# Nanobody replacements against a GSKIP domain-containing protein

The target is a GSKIP domain-containing protein from Marasmiaceae.

Target sequence: MEGSTGSFYRDELRKALSEQRSAIEVYSVLRYTSLDAHASVTLLEGKVIYVILTERGFAIVQGSDWDRTHVFESLEGLLQSASSLYAMEKQRQLFEALERLSNSH

Starting nanobody, numbered sequentially: EVQLQESGGGLVQAGGSLRLSCAASGRTSRIVLMGWFRQAPGKEREFVAEIYLNLGITYYADSVKGRFTISRDNAKNTVYLQMNSLKPEDTAVYYCAANDPRLGEGKYWGQGTQVTVSS

A model of the two together, with the target as the first chain:
């Protein structure tokens, strides 16, 4: 397959972030290699974090070339750890979905 | 909008140093990343250095690591590229770039500043 083999992590990070767009203010994929991708995420709190995706999973960039930070299996787990407003918004969305099901008689 | 203005380019002998500046103006509060790219005649534009503005984290191309340093002056909305131990291969037009999530993955670009390293 002649697809974008060097863009796998960019594509996966872009997809993961797009799935979370309702619970974050904004994001932008900034850079990638064949081994990683980086994005900025502006949290609902207004704080900016930088997220990296590698074969090991998702992490918050800490300024080292070494991978010494906590690695999350999912972007959701990372965002829940970094943003209480993310967690609250996801809880609100779950409650709304359950109410919708409850009202569908 | 954001405007970027580079300065500090010029002619220098191999082994010398230059400091480039990039002043950002306009709606700069949402910029998350600034950096430098360069383009030599007949070559594609290539990454040189970048700084993640909210944490001060820096990243460098392998070809310049250890010789170039990117930094930011928060009071002036300006980033710098200190270029030491310059080589003829560093000759290029150097462009400042900025990422603002309001552009998605696009960048604002400066006009470029020429750096020429003579042997």
């Amino acid at each position: 397959m002649e697809g974008s083999t060097g863009s796998f992590y960019r594509d996966e990070l872009r997809k993961a972030l797009s799935e979370q767009r309702s619970a974050i203010e904004v994001y932008s994929v900034l850079r990638y290699t064949s081994l990683d991708a980086h994005a900025s995420v502006t949290l609902l709190e207004g704080k900016v974090i930088y997220v990296i995706l590698t074969e090991r999973g998702f992490a918050i960039v800490q300024g080292s070339d070494w991978d010494r930070t906590h690695v999350f299996e999912s972007l959701e787990g990372l965002l829940q750890s970094a943003s209480s407003l993310y967690a609250m918004e996801k809880q609100r969305q779950l409650f709304e979905a359950l109410e919708r099901l409850s009202n569908s008689h | 909008e954001v405007q970027l203005q580079e300065s500090g380019g010029g002619l220098v002998q191999a082994g010398g140093s230059l400091r480039l500046s990039c002043a950002a103006s306009g709606r700069t509060s949402r910029i998350v990343l600034m950096g430098w790219f360069r383009q030599a005649p007949g070559k594609e534009r290539e990454f040189v250095a970048e700084i993640y503005l909210n944490l001060g984290i820096t990243y460098y191309a392998d070809s310049v690591k250890g010789r170039f340093t990117i930094s930011r002056d928060n009071a002036k909305n300006t980033v710098y590229l200190q270029m030491n131990s310059l080589k003829p291969e560093d000759t290029a037009v150097y462009y400042c770039a900025a990422n603002d999530p309001r552009l998605g993955e696009g960048k604002y670009w400066g006009q470029g500043t020429q750096v020429t390293v003579s042997s």

No binder here has been made or tested; structures and outcomes alike are computed.

## 1. V32I and Y59T

The V32I/Y59T mutant is predicted to bind far less tightly than the starting design, which remains the current lead. In the lead, V32 of CDR1 rests against target S40, V48 and Y50, while Y59 of CDR2 meets target R31. The mutant cannot be placed reliably, and either replacement could be responsible.

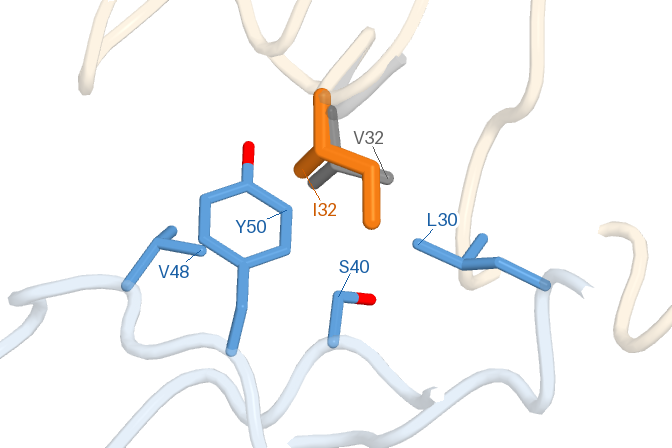
V32I overlaid on the earlier pose near target L30, S40, V48 and Y50, with the old side chain gray, the new one orange and target residues blue. Throughout, dashed lines are the polar contacts of just the one model drawn; the text follows the consensus of the predictions, so the two can differ.

## 2. E50D and N99W

E50D with N99W probably gives a better binder, and both are carried forward. The shorter acid in CDR2 keeps the salt bridge to target R31. In CDR3, N99 touches only target L30, whereas tryptophan's broad ring also reaches R31. Framework F47 gains contact with target R31 and T33, though binder V32 loses its backbone hydrogen bond to target Y50. Enclosing the arginine may help, but neither replacement is isolated.

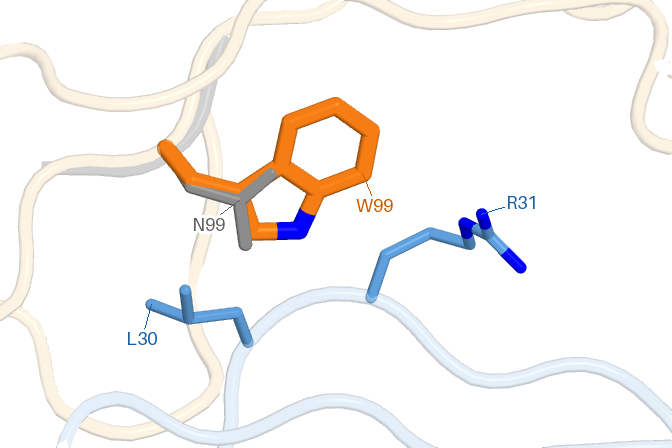
N99W beside target L30 and R31, with the old binder overlaid on the new pose.

## 3. Y52D and G104F

Set against the current lead, Y52D/G104F is a much weaker binder in the model. Y52 of CDR2 hydrogen-bonds to target H38 and lies against target Y50 and V61; aspartate offers only a hydrogen bond to Y50. In CDR3, phenylalanine trades the G104 backbone hydrogen bond to target S28 for contact with target V26 and Y27. The pose moves, and the new contacts apparently fail to compensate.

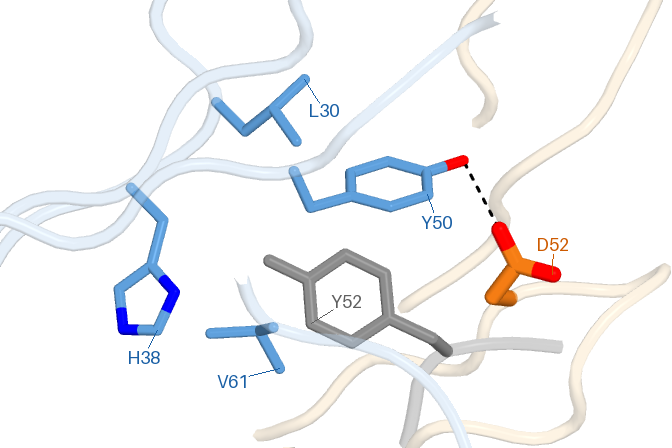
Y52D with target L30, H38, Y50 and V61.

## 4. L33F and I57E

The L33F/I57E pair is predicted to underperform the current lead badly. L33 of CDR1 normally meets target L30, and I57 of CDR2 lies along the target's V61–G63 loop. No dependable pose emerges. The ring may crowd L30, or the charge may sit poorly against the loop.

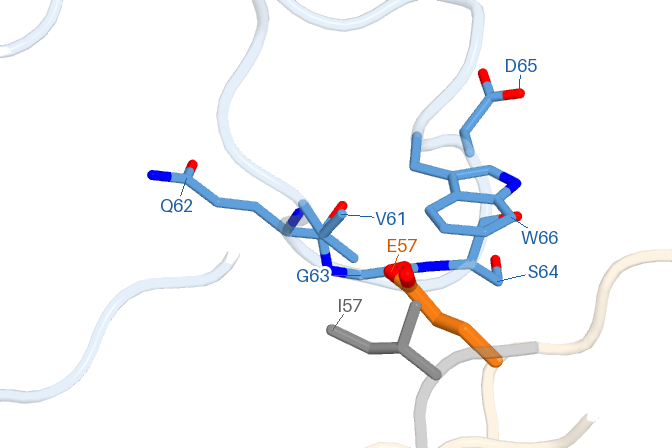
I57E beside the target loop from V61 to W66.

## 5. Y59R

Incorporating Y59R is expected to reduce affinity sharply. In the current lead, binder Y59 nestles among target H38, I52, V61 and W66; with arginine, the complex becomes uncertain. This largely hydrophobic patch probably suits a flat ring better than a flexible, charged chain.

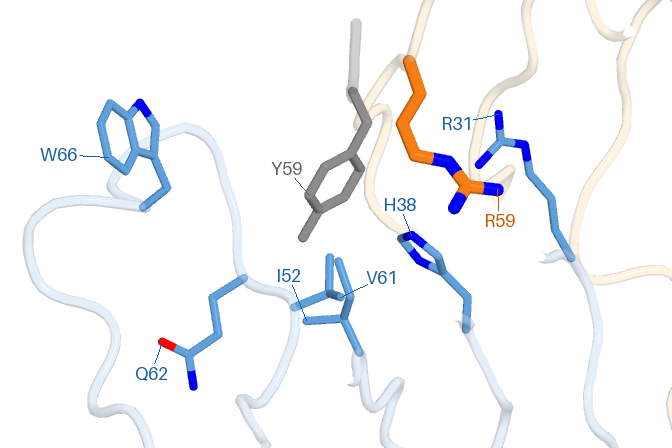
Y59R with target R31, H38, I52, V61 and W66.

## 6. L33R and Y59I

The L33R/Y59I mutant is modelled as binding far less strongly than the current lead, and has no reliable pose. Arginine brings charge to the binder's contact with target L30. Isoleucine stays hydrophobic but may not span the H38–W66 patch as tyrosine does. Their effects cannot be separated.

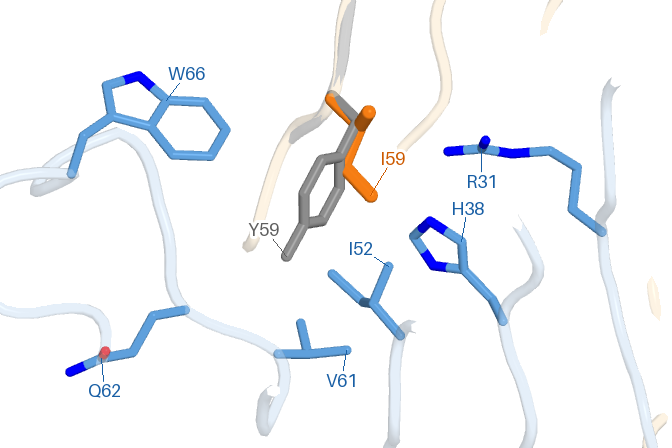
Y59I overlaid on the earlier pose, near target H38, I52, V61 and W66.

## 7. D50R and Y52F

With D50R and Y52F, the predicted complex is much looser than the current lead's. The first puts a positive charge where an acid pairs with target R31; the second removes the hydroxyl available to hydrogen-bond with target H38. Repulsion is plausible, but the pose is too uncertain to confirm it.

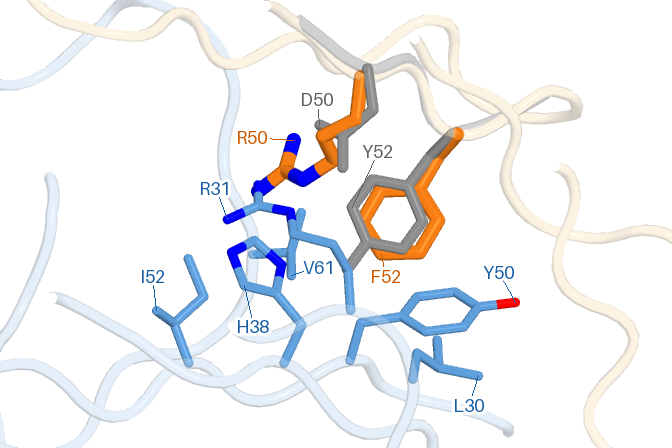
Y52F and D50R overlaid on the earlier pose, near target R31, H38, Y50 and V61.

## 8. D50E and W99Q

D50E with W99Q is probably a neutral change, so the current lead keeps D50 and W99. Glutamate preserves the salt bridge to target R31. Glutamine gives up tryptophan's contact with R31 but still touches target L30, and it hydrogen-bonds to target S28 and the V29 backbone. As the pose adjusts, binder F47 loses target contacts and V32 regains some. Polar bonds seem able to offset lost packing here.

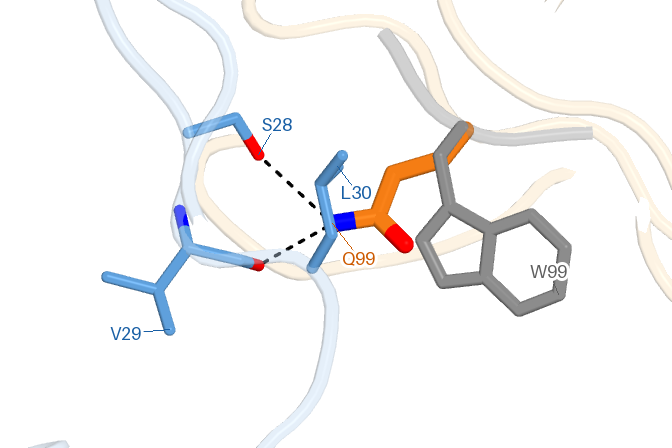
W99Q with target S28, V29 and L30, with the old binder overlaid on the new pose.

## 9. L33Y and Y52R

The L33Y/Y52R mutant is a far weaker predicted binder than the current lead. A bulky ring replaces the leucine beside target L30, and a charged chain replaces the ring serving target H38, Y50 and V61. Either could disrupt the fit, and the model finds no trustworthy arrangement.

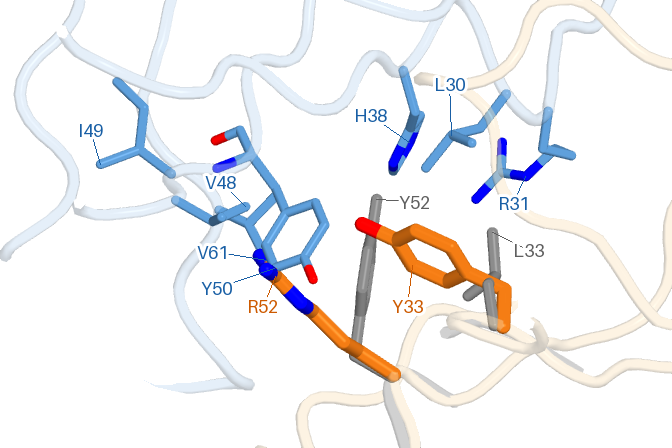
Y52R and L33Y overlaid on the earlier pose, near target L30, H38, Y50 and V61.

## 10. D50A

D50A falls far below the current lead in predicted binding. Alanine cannot form the salt bridge to target R31, and the binder's placement becomes doubtful. Since aspartate and glutamate are both tolerated, this lone replacement suggests that the negative charge is what matters.

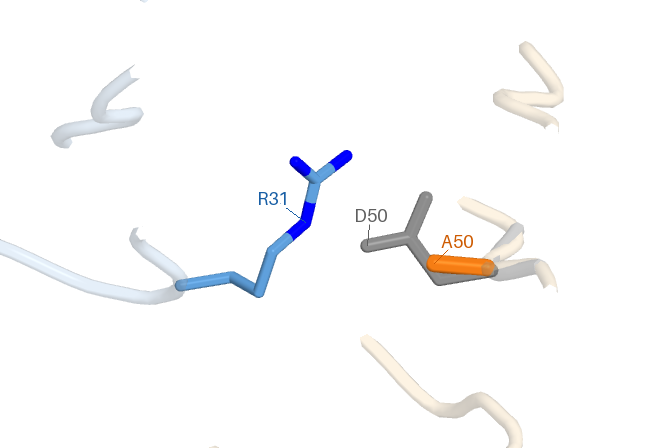
D50A overlaid on the earlier pose, beside target R31.

## 11. P101I

Introducing P101I is predicted to boost affinity, and this mutant becomes the current lead. The CDR3 proline contributes a backbone hydrogen bond to target S28; isoleucine, in a shifted pose, reaches target V48. Added hydrophobic contact on this strand may explain the gain, as may freeing the loop from proline's constraint.

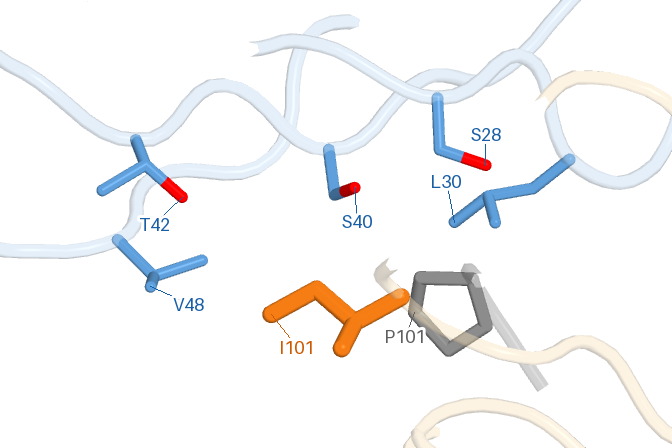
P101I with target S28, L30, S40, T42 and V48.

## 12. I57V and Y59F

The I57V/Y59F mutant is computed to bind more strongly than the current lead and takes its place. Valine keeps target V61 and G63 but lets go of Q62. Phenylalanine retains target H38, I52 and V61 and picks up W66, which tyrosine had reached in an earlier lead. Binder L55 also gains target V61, while binder E105 loses a salt bridge to target R10. The pair may settle more snugly against the loop, though neither earns the credit alone.

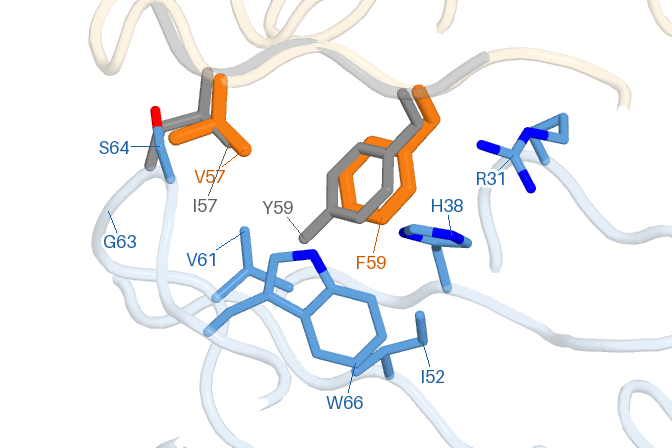
Y59F and I57V with target H38, I52, V61, G63 and W66.

## 13. V32I and L33K

V32I with L33K yields a predicted complex far weaker than the current lead's, with no credible pose. Binder V32 and L33 both touch target L30, and V32 also meets target Y50. Extra bulk or a charge may upset this hydrophobic fit, but neither is tried alone.

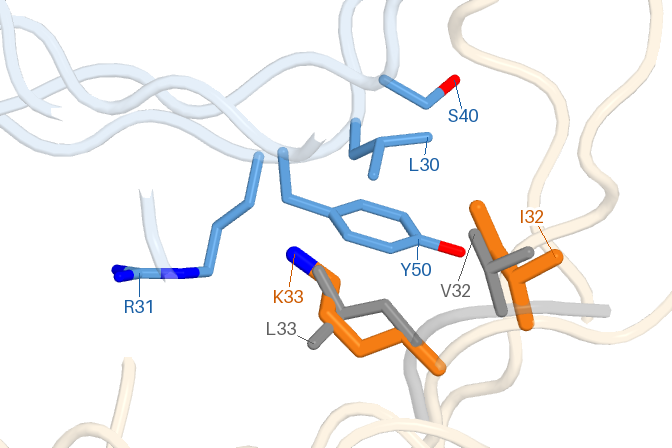
V32I and L33K with target L30, R31, S40 and Y50.

## 14. L55F and F59V

L55F with F59V probably makes a much worse binder. In CDR2, F55 keeps target Y50 but exchanges V61 for Q62. V59 loses target I52, V61 and W66 and only grazes R31, D36 and H38. The vacated patch is a likely cause, although L55F may contribute.

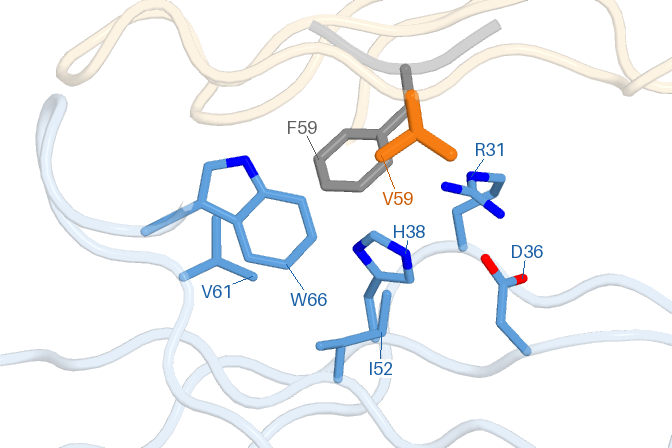
F59V with target R31, D36, H38, I52, V61 and W66.

## 15. E105D

The E105D mutant is predicted to be about equivalent to the current lead and is not kept. This CDR3 acid retains its salt bridge to R14 on a target helix, but no longer packs against it. A backbone hydrogen bond to target S28 passes from binder I101 to D100. Charge appears more important than length.

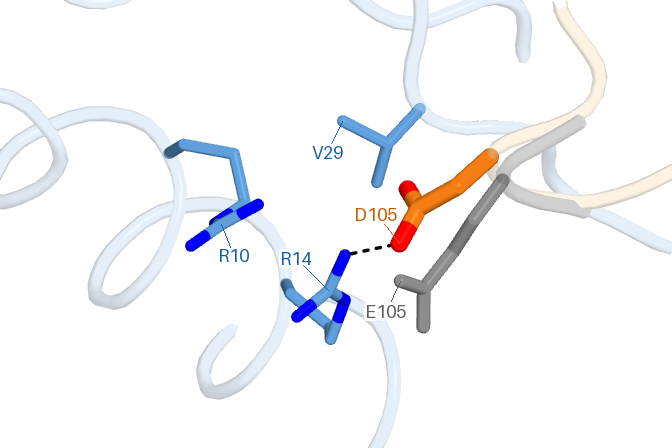
E105D with target R10, R14 and V29.

## 16. F59T

F59T is predicted to underperform the current lead by a wide margin. Threonine abandons target H38, I52, V61 and W66, merely brushing R31. Binder I101 also loses its hydrogen bond to target S28, and binder E105 pairing with target R10 does not compensate. This lone replacement supports the need for a ring at position 59.

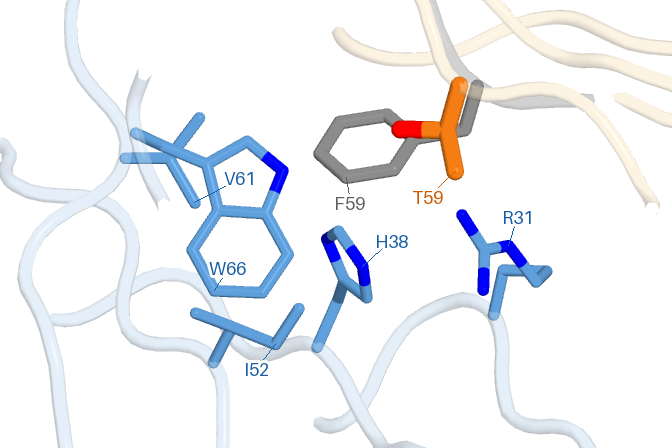
F59T with target R31, H38, I52, V61 and W66.

## What the target wants

The best design carries E50D, I57V, Y59F, N99W and P101I. It is predicted to bind far better than the start, with a confidently modelled interface.

Final sequence: EVQLQESGGGLVQAGGSLRLSCAASGRTSRIVLMGWFRQAPGKEREFVADIYLNLGVTFYADSVKGRFTISRDNAKNTVYLQMNSLKPEDTAVYYCAAWDIRLGEGKYWGQGTQVTVSS

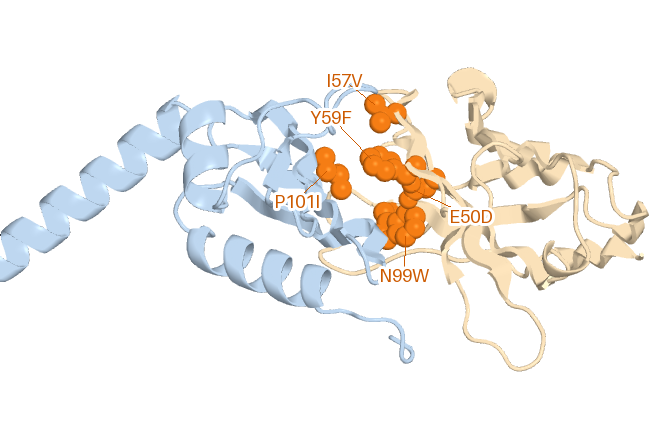
The final complex, with the target pale blue, the binder pale orange and side chains that differ from the start as orange spheres.

The predictions most clearly favor an acid at binder position 50, paired with target R31, and an aromatic ring at 59, covering target H38, I52, V61 and W66. Binder F37, F47 and W99 surround R31, although glutamine at 99 does about as well when paired with E50. Isoleucine is preferred to proline at 101, beside target V48, and either acid at 105 serves target R14.

Evidence elsewhere comes from paired replacements. It favors keeping compact hydrophobic residues at binder 32 and 33 against target L30, and at 55 and 57 against target V61, along with Y52 for target H38 and G104 for backbone bonds to target S28 and V29. The predictions argue against removing the charge at 50, putting small or charged residues at 59, and, more tentatively, adding bulk or charge at 33.